Mutations in a nanobody designed against UPF0235 protein CL469_00980

The surface that the nanobody covers is a patch of helix, strand and loop on UPF0235 protein CL469_00980, from an Acidimicrobiaceae bacterium. The binder is a single antibody domain (VHH) of 117 residues. All structures and binding outcomes described here are computational estimates, and none has been measured.

Target sequence: MENSCIIEARVIPRAQEQKILLQGEIIKIRITEAPVGGRGNESVCRILAKSLKIPKYLISIRSGHKSKKKRVLIEGLSEHEVKKRLSKLAD

Starting nanobody sequence: EVQLVESGGGLVQTGGSLRLSCTASGSLSSFDAMGWYRQVPGTQYELVAGILSSGKTLYEDSVKGRFTISRDNAKNTLYLQMNSLKPEDTGMYYCAGWNFDTSKSSWGQGTQVTVSS

Structure prediction before any mutation:
């Protein structure tokens, strides 16, 4: 049985590099794009897909499209599994 | 390694139908997610439809109500039924599958769909 979850991500735009950090319960996503239009949202989904190693179509922004605090739906992985995979990427 | 081979593409008139097939060399149950993508040369790949191991389906908005993704585990085959085809549906269609545990993906070589006006 597969699970899905909604996570809260804090986006840091115009960063020098693309990166995901899990700091406690906070998922921070650094993107290089400007936060204009939908390009930042696309980068968030792309970076999460690469980091979680799942296809991008399983990741979508559910709310916060114009906000640095975004609620992100991830199909096929539980919140526990998402955070487990992200914690292995960074310290 | 599971190989994917697409078939069923071709030339069809606007309003016509095609059914694409994607046959796996191994078990489809090894994939946690599968999908159909399309591309016109020189453009980005576009998701058309996806299906999870649970059976949940996801569709790109432009194909909702016209296309149906399904799979037959006994035949190790993923299908895309395409109805009410439009010229903008023209492109090379690719089957893909992902295993979340191994982080591996498999892609077919594609089958051409051409919709004439």
């Amino acid at each position: 049985m597969e699970n899905s979850c909604i996570i809260e991500a804090r986006v840091i735009p115009r960063a020098q590099e693309q990166k995901i950090l899990l700091q406690g319960e906070i998922i921070k996503i650094r993107i290089t794009e400007a936060p204009v239009g939908g390009r930042g949202n696309e980068s968030v989904c792309r970076i999460l897909a690469k980091s979680l190693k799942i296809p991008k179509y399983l990741i979508s922004i559910r709310s916060g499209h114009k906000s640095k605090k975004k609620r992100v739906l991830i199909e096929g992985l539980s919140e526990h599994e998402v955070k487990k995979r992200l914690s292995k990427l960074a310290d | 390694e599971v190989q994917l081979v697409e078939s069923g593409g071709g030339l069809v008139q606007t309003g016509g139908s095609l059914r694409l097939s994607c046959t796996a060399s191994g078990s489809l149950s090894s994939f946690d997610a599968m999908g159909w993508y399309r591309q016109v040369p020189g453009t980005q790949y576009e998701l058309v439809a996806g299906i999870l191991s649970s059976g949940k389906t996801l569709y790109e908005d432009s194909v909702k109500g016209r296309f149906t993704i399904s799979r037959d585990n006994a035949k190790n085959t993923l299908y895309l039924q395409m109805n009410s085809l439009k010229p903008e549906d023209t492109g090379m269609y690719y089957c893909a599958g992902w295993n979340f545990d191994t982080s591996k993906s498999s892609w077919g070589q594609g089958t051409q769909v051409t919709v004439s006006s």

On the target, the patch comprises Y57, L58, R85 and K88 in helices, E75 in a strand, and E2, K53, I54, P55, G76 and L77 in loops. Numbering runs sequentially along each chain and does not follow an antibody scheme. Mutations are always in the nanobody, and each trial is compared with the parent, the best design up to that point. The first parent is the starting design, which has no reliably predicted position on the target.

Trial 1. L52→F and K56→R, both in CDR2, replace a leucine with an aromatic ring and one basic side chain with another. Neither original residue has contacts that can be assigned. The variant scores below the parent and is dropped. Its placement on the target is also uncertain, so there is no structural explanation for the decline and no way to divide it between the mutations.

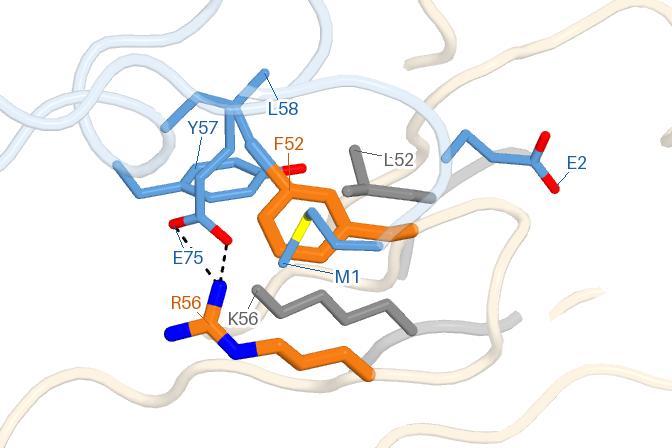
L52→F and K56→R near target M1, E2, Y57, L58 and E75, with old side chains in gray, new ones in orange and target residues in blue. Dashes in these pictures mark polar contacts in a single prediction; the description keeps to bonds found in a majority of the models.

Trial 2. F100→W enlarges an aromatic side chain in CDR3, where the partners of the phenylalanine are undetermined. The predicted effect is negative, and F100 stays. Tryptophan offers more surface but needs more room; without a dependable model of the complex, it is unclear whether that matters here.

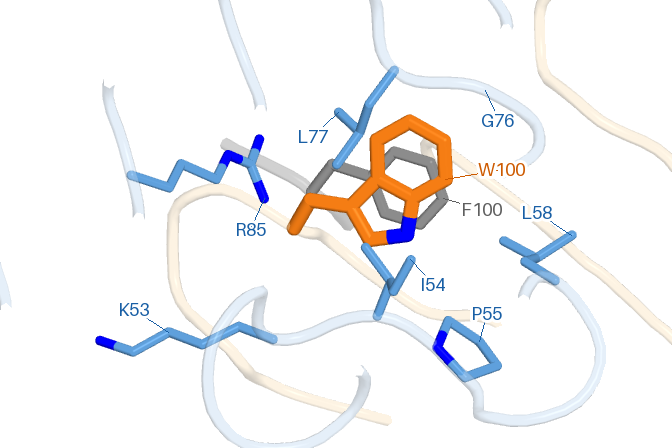
F100→W with target K53, I54, P55, L58, G76, L77 and R85.

Trial 3. M34→V exchanges a long, flexible CDR1 side chain, with no established target contact, for a short, branched one. This variant is predicted to bind more weakly and is set aside. It too lacks a settled binding position. Residue 34 usually points into the core of a nanobody, so valine may support the loop less well, though no contacts confirm this.

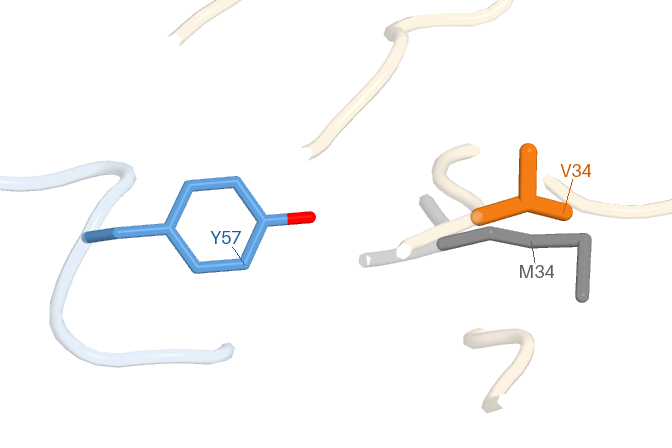
M34→V with target Y57.

Trial 4. G50→I adds a branched side chain in CDR2, while W98→M removes a large ring from CDR3. What the original residues touch cannot yet be read from the parent. The pair is computed to be unfavorable, and the starting design remains the parent. The complex is still unresolved, and either mutation could be responsible.

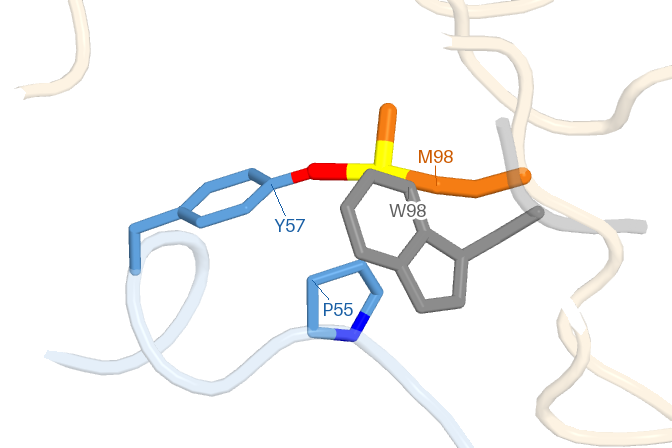
W98→M with target P55 and Y57.

Trial 5. M34→Q and G35→A alter neighboring CDR1 residues, neither with a defined partner, making the first polar and adding a methyl group to the second. Predicted binding is stronger, and the variant becomes the parent. The nanobody now takes up a well-defined position, with the backbone of Q34 hydrogen-bonded to target Y57 and A35 resting against the same tyrosine. The methyl group plausibly helps to seat the ring, whereas a backbone bond does not call for glutamine in particular. This trial alone cannot separate the two mutations.

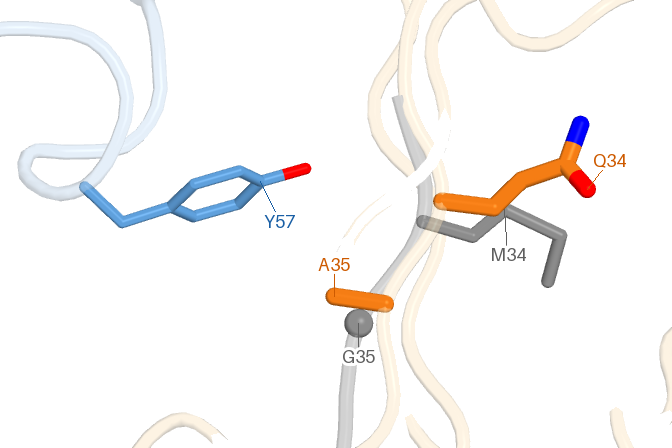
M34→Q and G35→A with target Y57.

Trial 6. G50→I and L58→Y enlarge two CDR2 residues beside target Y57. In the parent, G50 only grazes that tyrosine and the nanobody's L58 lies against it. The variant scores far below the parent and is discarded. The model no longer places the nanobody with confidence. Added bulk may crowd the space occupied by Y57, but the loss cannot be assigned to one position.

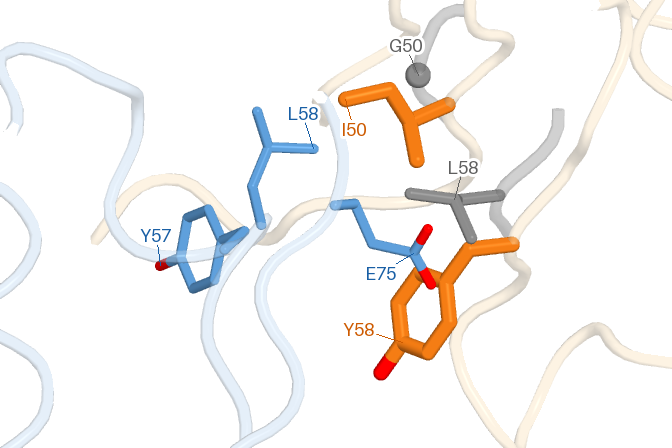
Nanobody L58→Y and G50→I with target Y57, L58 and E75.

Trial 7. A35→G removes the methyl group that contacts target Y57 and leaves Q34 in place. The predicted effect is strongly negative, so A35 is retained. The defined binding position disappears, which shows that Q34 is not enough to sustain the gain of trial 5. Alanine probably fills a small gap beside the tyrosine, and it may also stiffen the backbone relative to glycine.

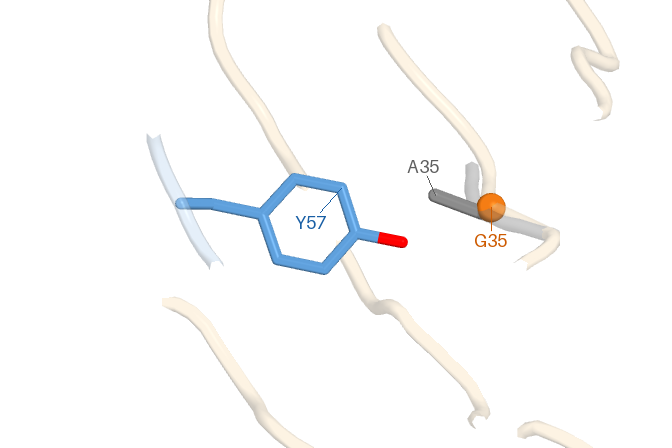
A35→G with target Y57.

Trial 8. A33→L lengthens a CDR1 side chain that lightly touches target Y57 and L58, and I51→L shifts the branch point of a CDR2 residue in marginal contact with Y57. The variant is predicted to bind much more weakly and is not kept. No reliable arrangement of the complex remains. Leucine may be too large at position 33, or the altered shape at 51 may disturb CDR2; the paired test does not distinguish these explanations.

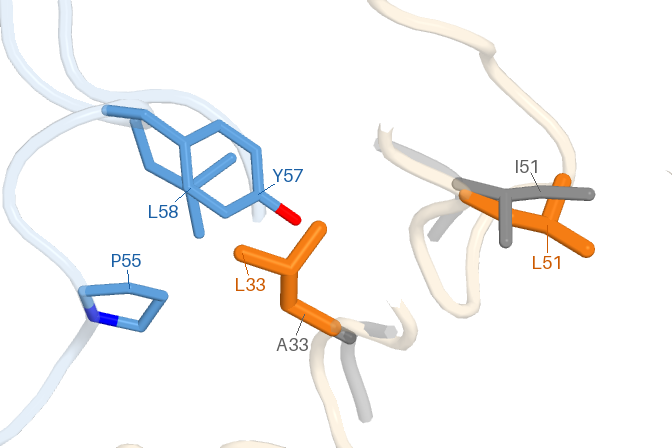
A33→L and I51→L, with the variant overlaid on the parent's pose, near target P55, Y57 and L58.

Trial 9. K104→S removes a positive charge from a CDR3 position that has no persistent contact with the target. Predicted binding is essentially unchanged, and the parent stands. Serine finds no steady partner either, as fits a position outside the interface. Elsewhere, a hydrogen bond from the backbone of nanobody S54 to target E2 is lost without evident cost.

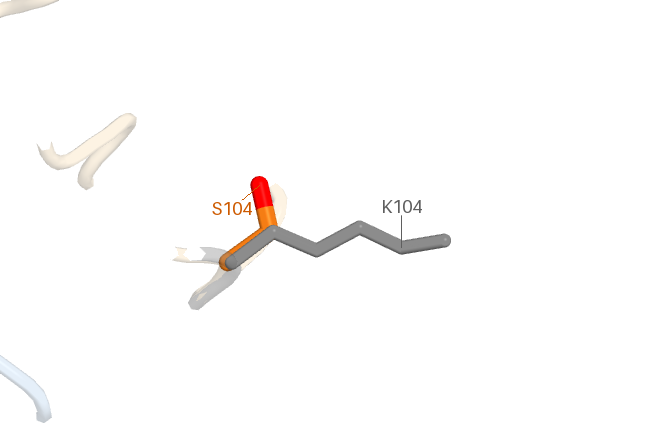
K104→S, with no target residue close enough to be drawn.

Trial 10. G55→E introduces an acid at a CDR2 position with no lasting target contact, and D101→H replaces a CDR3 aspartate that forms a salt bridge with target R85. The variant scores about level with the parent and is not adopted. E55 gains no partner, and H101 only brushes R85. Nanobody L52 and S54 also lose their packing and hydrogen bond, respectively, with target E2. These interactions may contribute little, as is common for exposed contacts, although opposing effects of the two mutations could cancel.

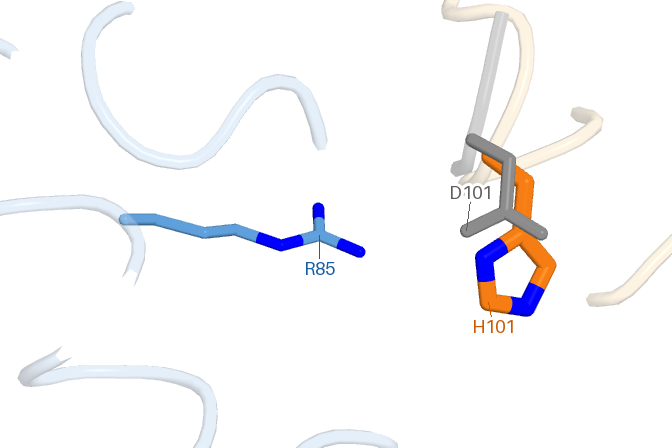
D101→H with target R85.

Trial 11. G50→H places an imidazole ring where the glycine makes only slight contact with target Y57. The mutation is computed to be highly unfavorable, and glycine stays. The nanobody loses its defined position on the target. Because this mutation is made alone, the loss belongs to position 50, where the absence of a side chain probably leaves room for the tyrosine. The same reasoning fits the two variants that contain G50→I.

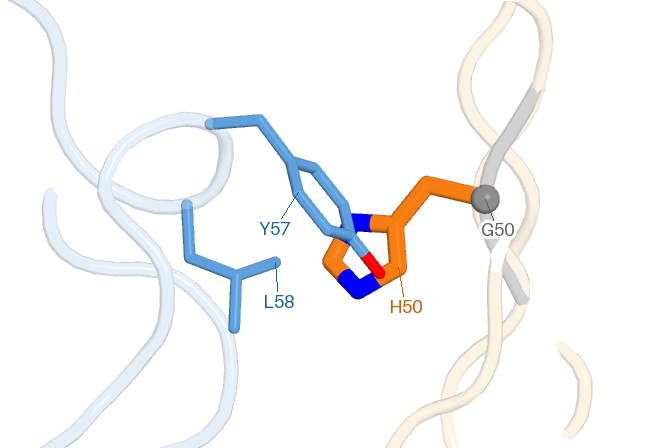
G50→H, with the variant overlaid on the parent's pose, near target Y57 and L58.

Trial 12. L52→P replaces a CDR2 leucine that sits against target E2 and L58. Predicted binding is weaker, so the leucine is kept. The variant cannot be positioned reliably. Proline has less nonpolar reach and restricts the backbone, and either property could be the cause. Phenylalanine at this position also belongs to a lower-scoring variant, in trial 1, but there it is accompanied by a second mutation.

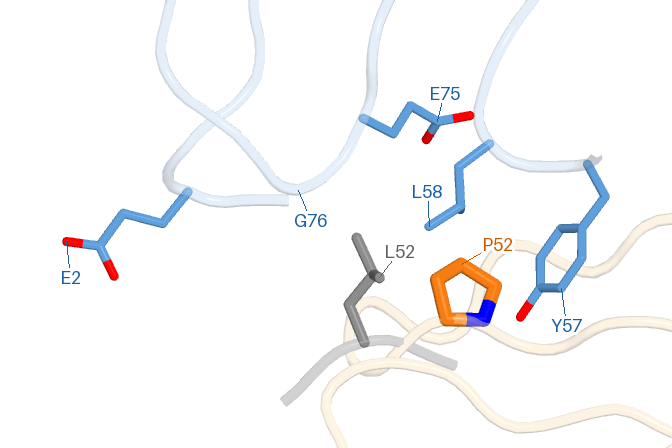
L52→P with target E2, Y57, L58, E75 and G76.

Trial 13. L58→H puts a polar ring in place of the nanobody leucine that contacts target Y57. The variant scores above the parent and replaces it. H58 preserves the packing against Y57 and adds a hydrogen bond to target E75, while nanobody W98 loses its own contact with Y57. Histidine appears to suit this boundary between an aromatic and an acidic residue, since it has a flat face for one and a hydrogen-bond donor for the other.

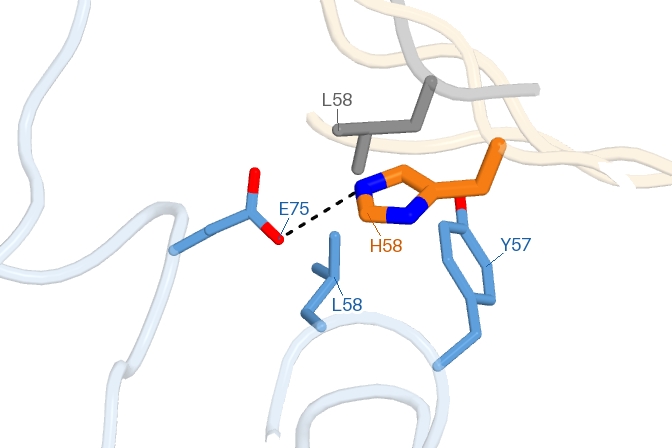
Nanobody L58→H with target Y57, L58 and E75.

Trial 14. H58→Q substitutes a flexible amide for the ring that engages target Y57 and E75. The predicted effect is negative, and H58 is carried forward. Glutamine forms a hydrogen bond to the backbone of Y57 but keeps neither the packing nor the bond to E75. Polarity alone therefore seems insufficient. Of the three residues compared singly here, leucine packs, glutamine makes a hydrogen bond, and only histidine does both.

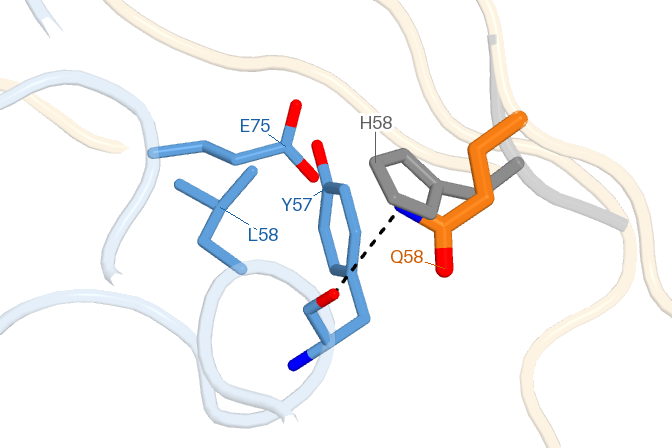
H58→Q with target Y57, L58 and E75.

Trial 15. S103→L gives a larger, nonpolar side chain to a CDR3 position that touches target K53. There is no appreciable change in predicted binding, and the parent is retained. Leucine contacts the same lysine and reaches nothing new. Extra hydrophobic surface apparently offers little beside this charged part of the target.

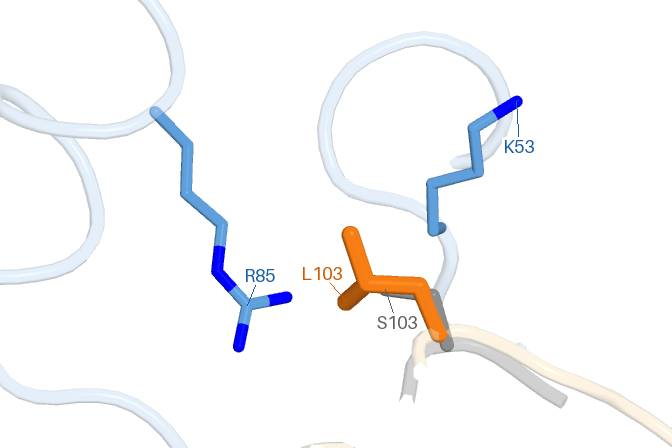
S103→L with target K53 and R85.

Trial 16. S103→E replaces the same serine, still in contact with target K53, with an acidic residue. The variant is predicted to bind more tightly and becomes the parent. E103 keeps the K53 contact and extends to target R85, against which it both packs and forms a salt bridge. Since leucine is neutral in effect, the gain probably comes from a negative charge placed within reach of the arginine, rather than from size alone.

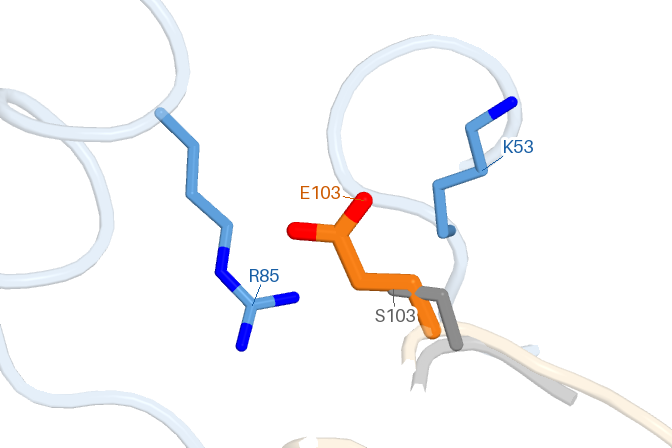
S103→E with target K53 and R85.

Trial 17. F100→Q replaces a CDR3 ring that nestles among target I54, P55, L58, G76 and L77, at a position whose backbone is hydrogen-bonded to target R85. Predicted binding is much weaker, and the mutation is rejected. The complex no longer has a dependable structure. The surrounding target residues are nonpolar, and a slimmer, polar glutamine would likely fill their pocket poorly while burying an amide with few partners.

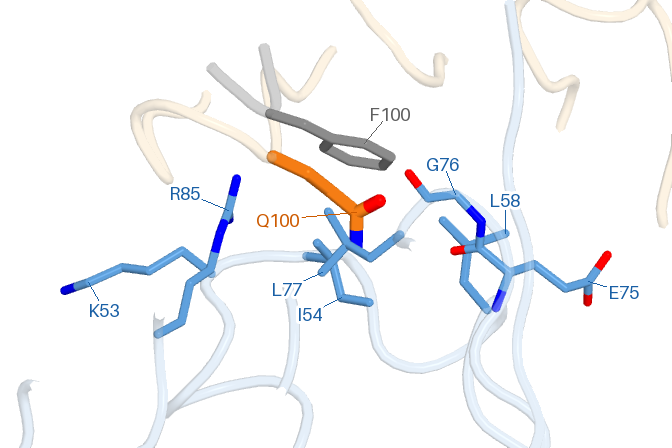
F100→Q, with the variant overlaid on the parent's pose, near target K53, I54, L58, E75, G76, L77 and R85.

Trial 18. D32→N neutralizes a CDR1 residue with no regular target contact, and Q34→M restores the starting residue at a position whose backbone bonds to target Y57. The combination is computed to be favorable and forms the new parent. N32 remains without a steady partner and M34 keeps the backbone bond, so the contacts do not explain the gain. Methionine may fit the nanobody core better, or the loss of charge may help, but neither is tested alone. Glutamine at position 34 is evidently dispensable.

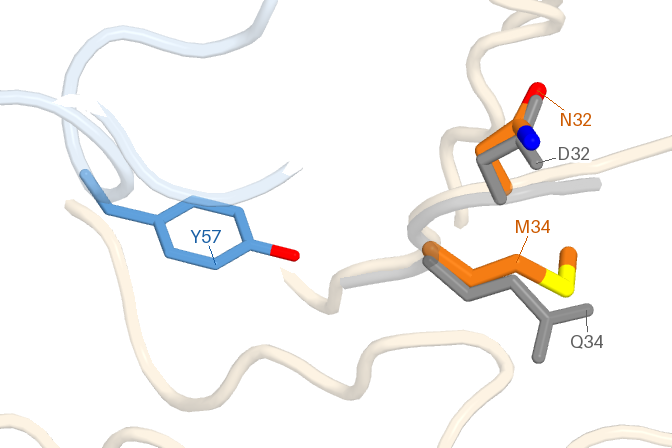
Q34→M and D32→N with target Y57.

Trial 19. G50→I and F100→W add bulk at two sites. G50 lies at the edge of contact with target Y57, while F100 occupies the pocket of target I54, P55, L58, G76 and L77 and bonds to R85 through its backbone. The variant scores far below the parent and is dropped. Its position on the target becomes uncertain. Crowding is plausible at both sites, given the losses with G50→H and with F100→W alone, but their shares cannot be separated.

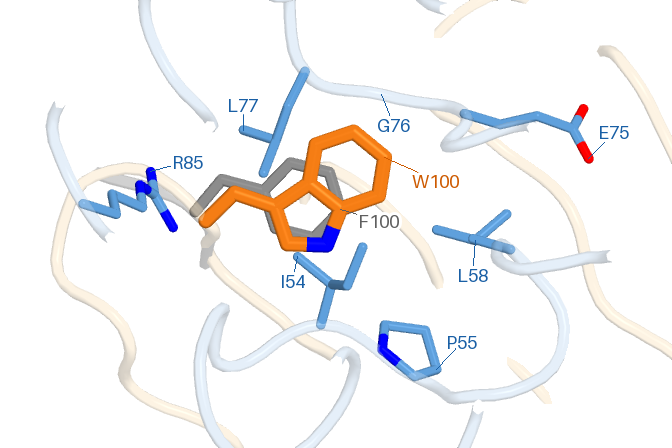
F100→W, with the variant overlaid on the parent's pose, near target I54, P55, L58, E75, G76, L77 and R85.

The best design is the variant from trial 18, which differs from the start by D32→N, G35→A, L58→H and S103→E. It is predicted to bind far more tightly than the starting nanobody, and its interface is modelled with confidence.

Final nanobody sequence: EVQLVESGGGLVQTGGSLRLSCTASGSLSSFNAMAWYRQVPGTQYELVAGILSSGKTHYEDSVKGRFTISRDNAKNTLYLQMNSLKPEDTGMYYCAGWNFDTEKSSWGQGTQVTVSS

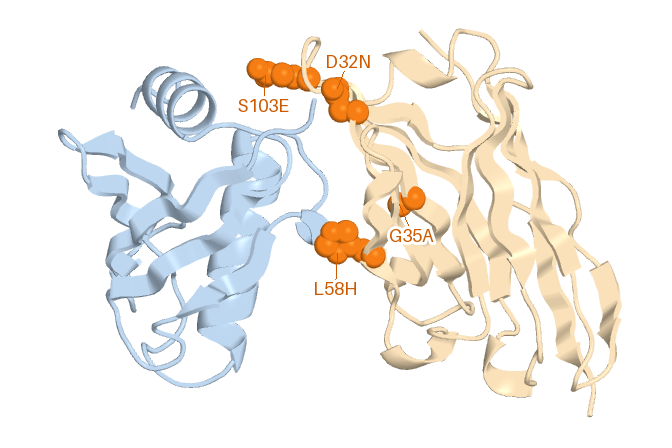
The final complex, with the target in pale blue, the nanobody in pale orange and the side chains that differ from the start as orange spheres.

The predictions favor a binder that fits closely around target Y57 and fills the neighboring nonpolar pocket. Around the tyrosine, they favor alanine at nanobody position 35, glycine at 50, and histidine at 58, which also bonds to target E75. Framework L47 and backbone hydrogen bonds from M34 and I51 complete this site. Phenylalanine at 100 is preferred for the pocket of target I54, P55, L58, G76 and L77, with nanobody W98 lying against I54 and P55, and A33 against P55.

At the margins, the predictions favor glutamate at nanobody position 103, beside target K53 and R85, and retention of L52 against target E2 and L58. Nanobody K56 forms a salt bridge with target E75 and S54 bonds to E2, though neither is tested alone. N32 and M34 are supported only as a pair, and the mutations tried at 55, 101 and 104 bring no predicted gain. The changes to avoid, according to the models, are a bulky side chain at 50, glycine at 35, valine at 34, proline at 52, glutamine at 58, the combination of leucines at 33 and 51, and either glutamine or tryptophan at 100.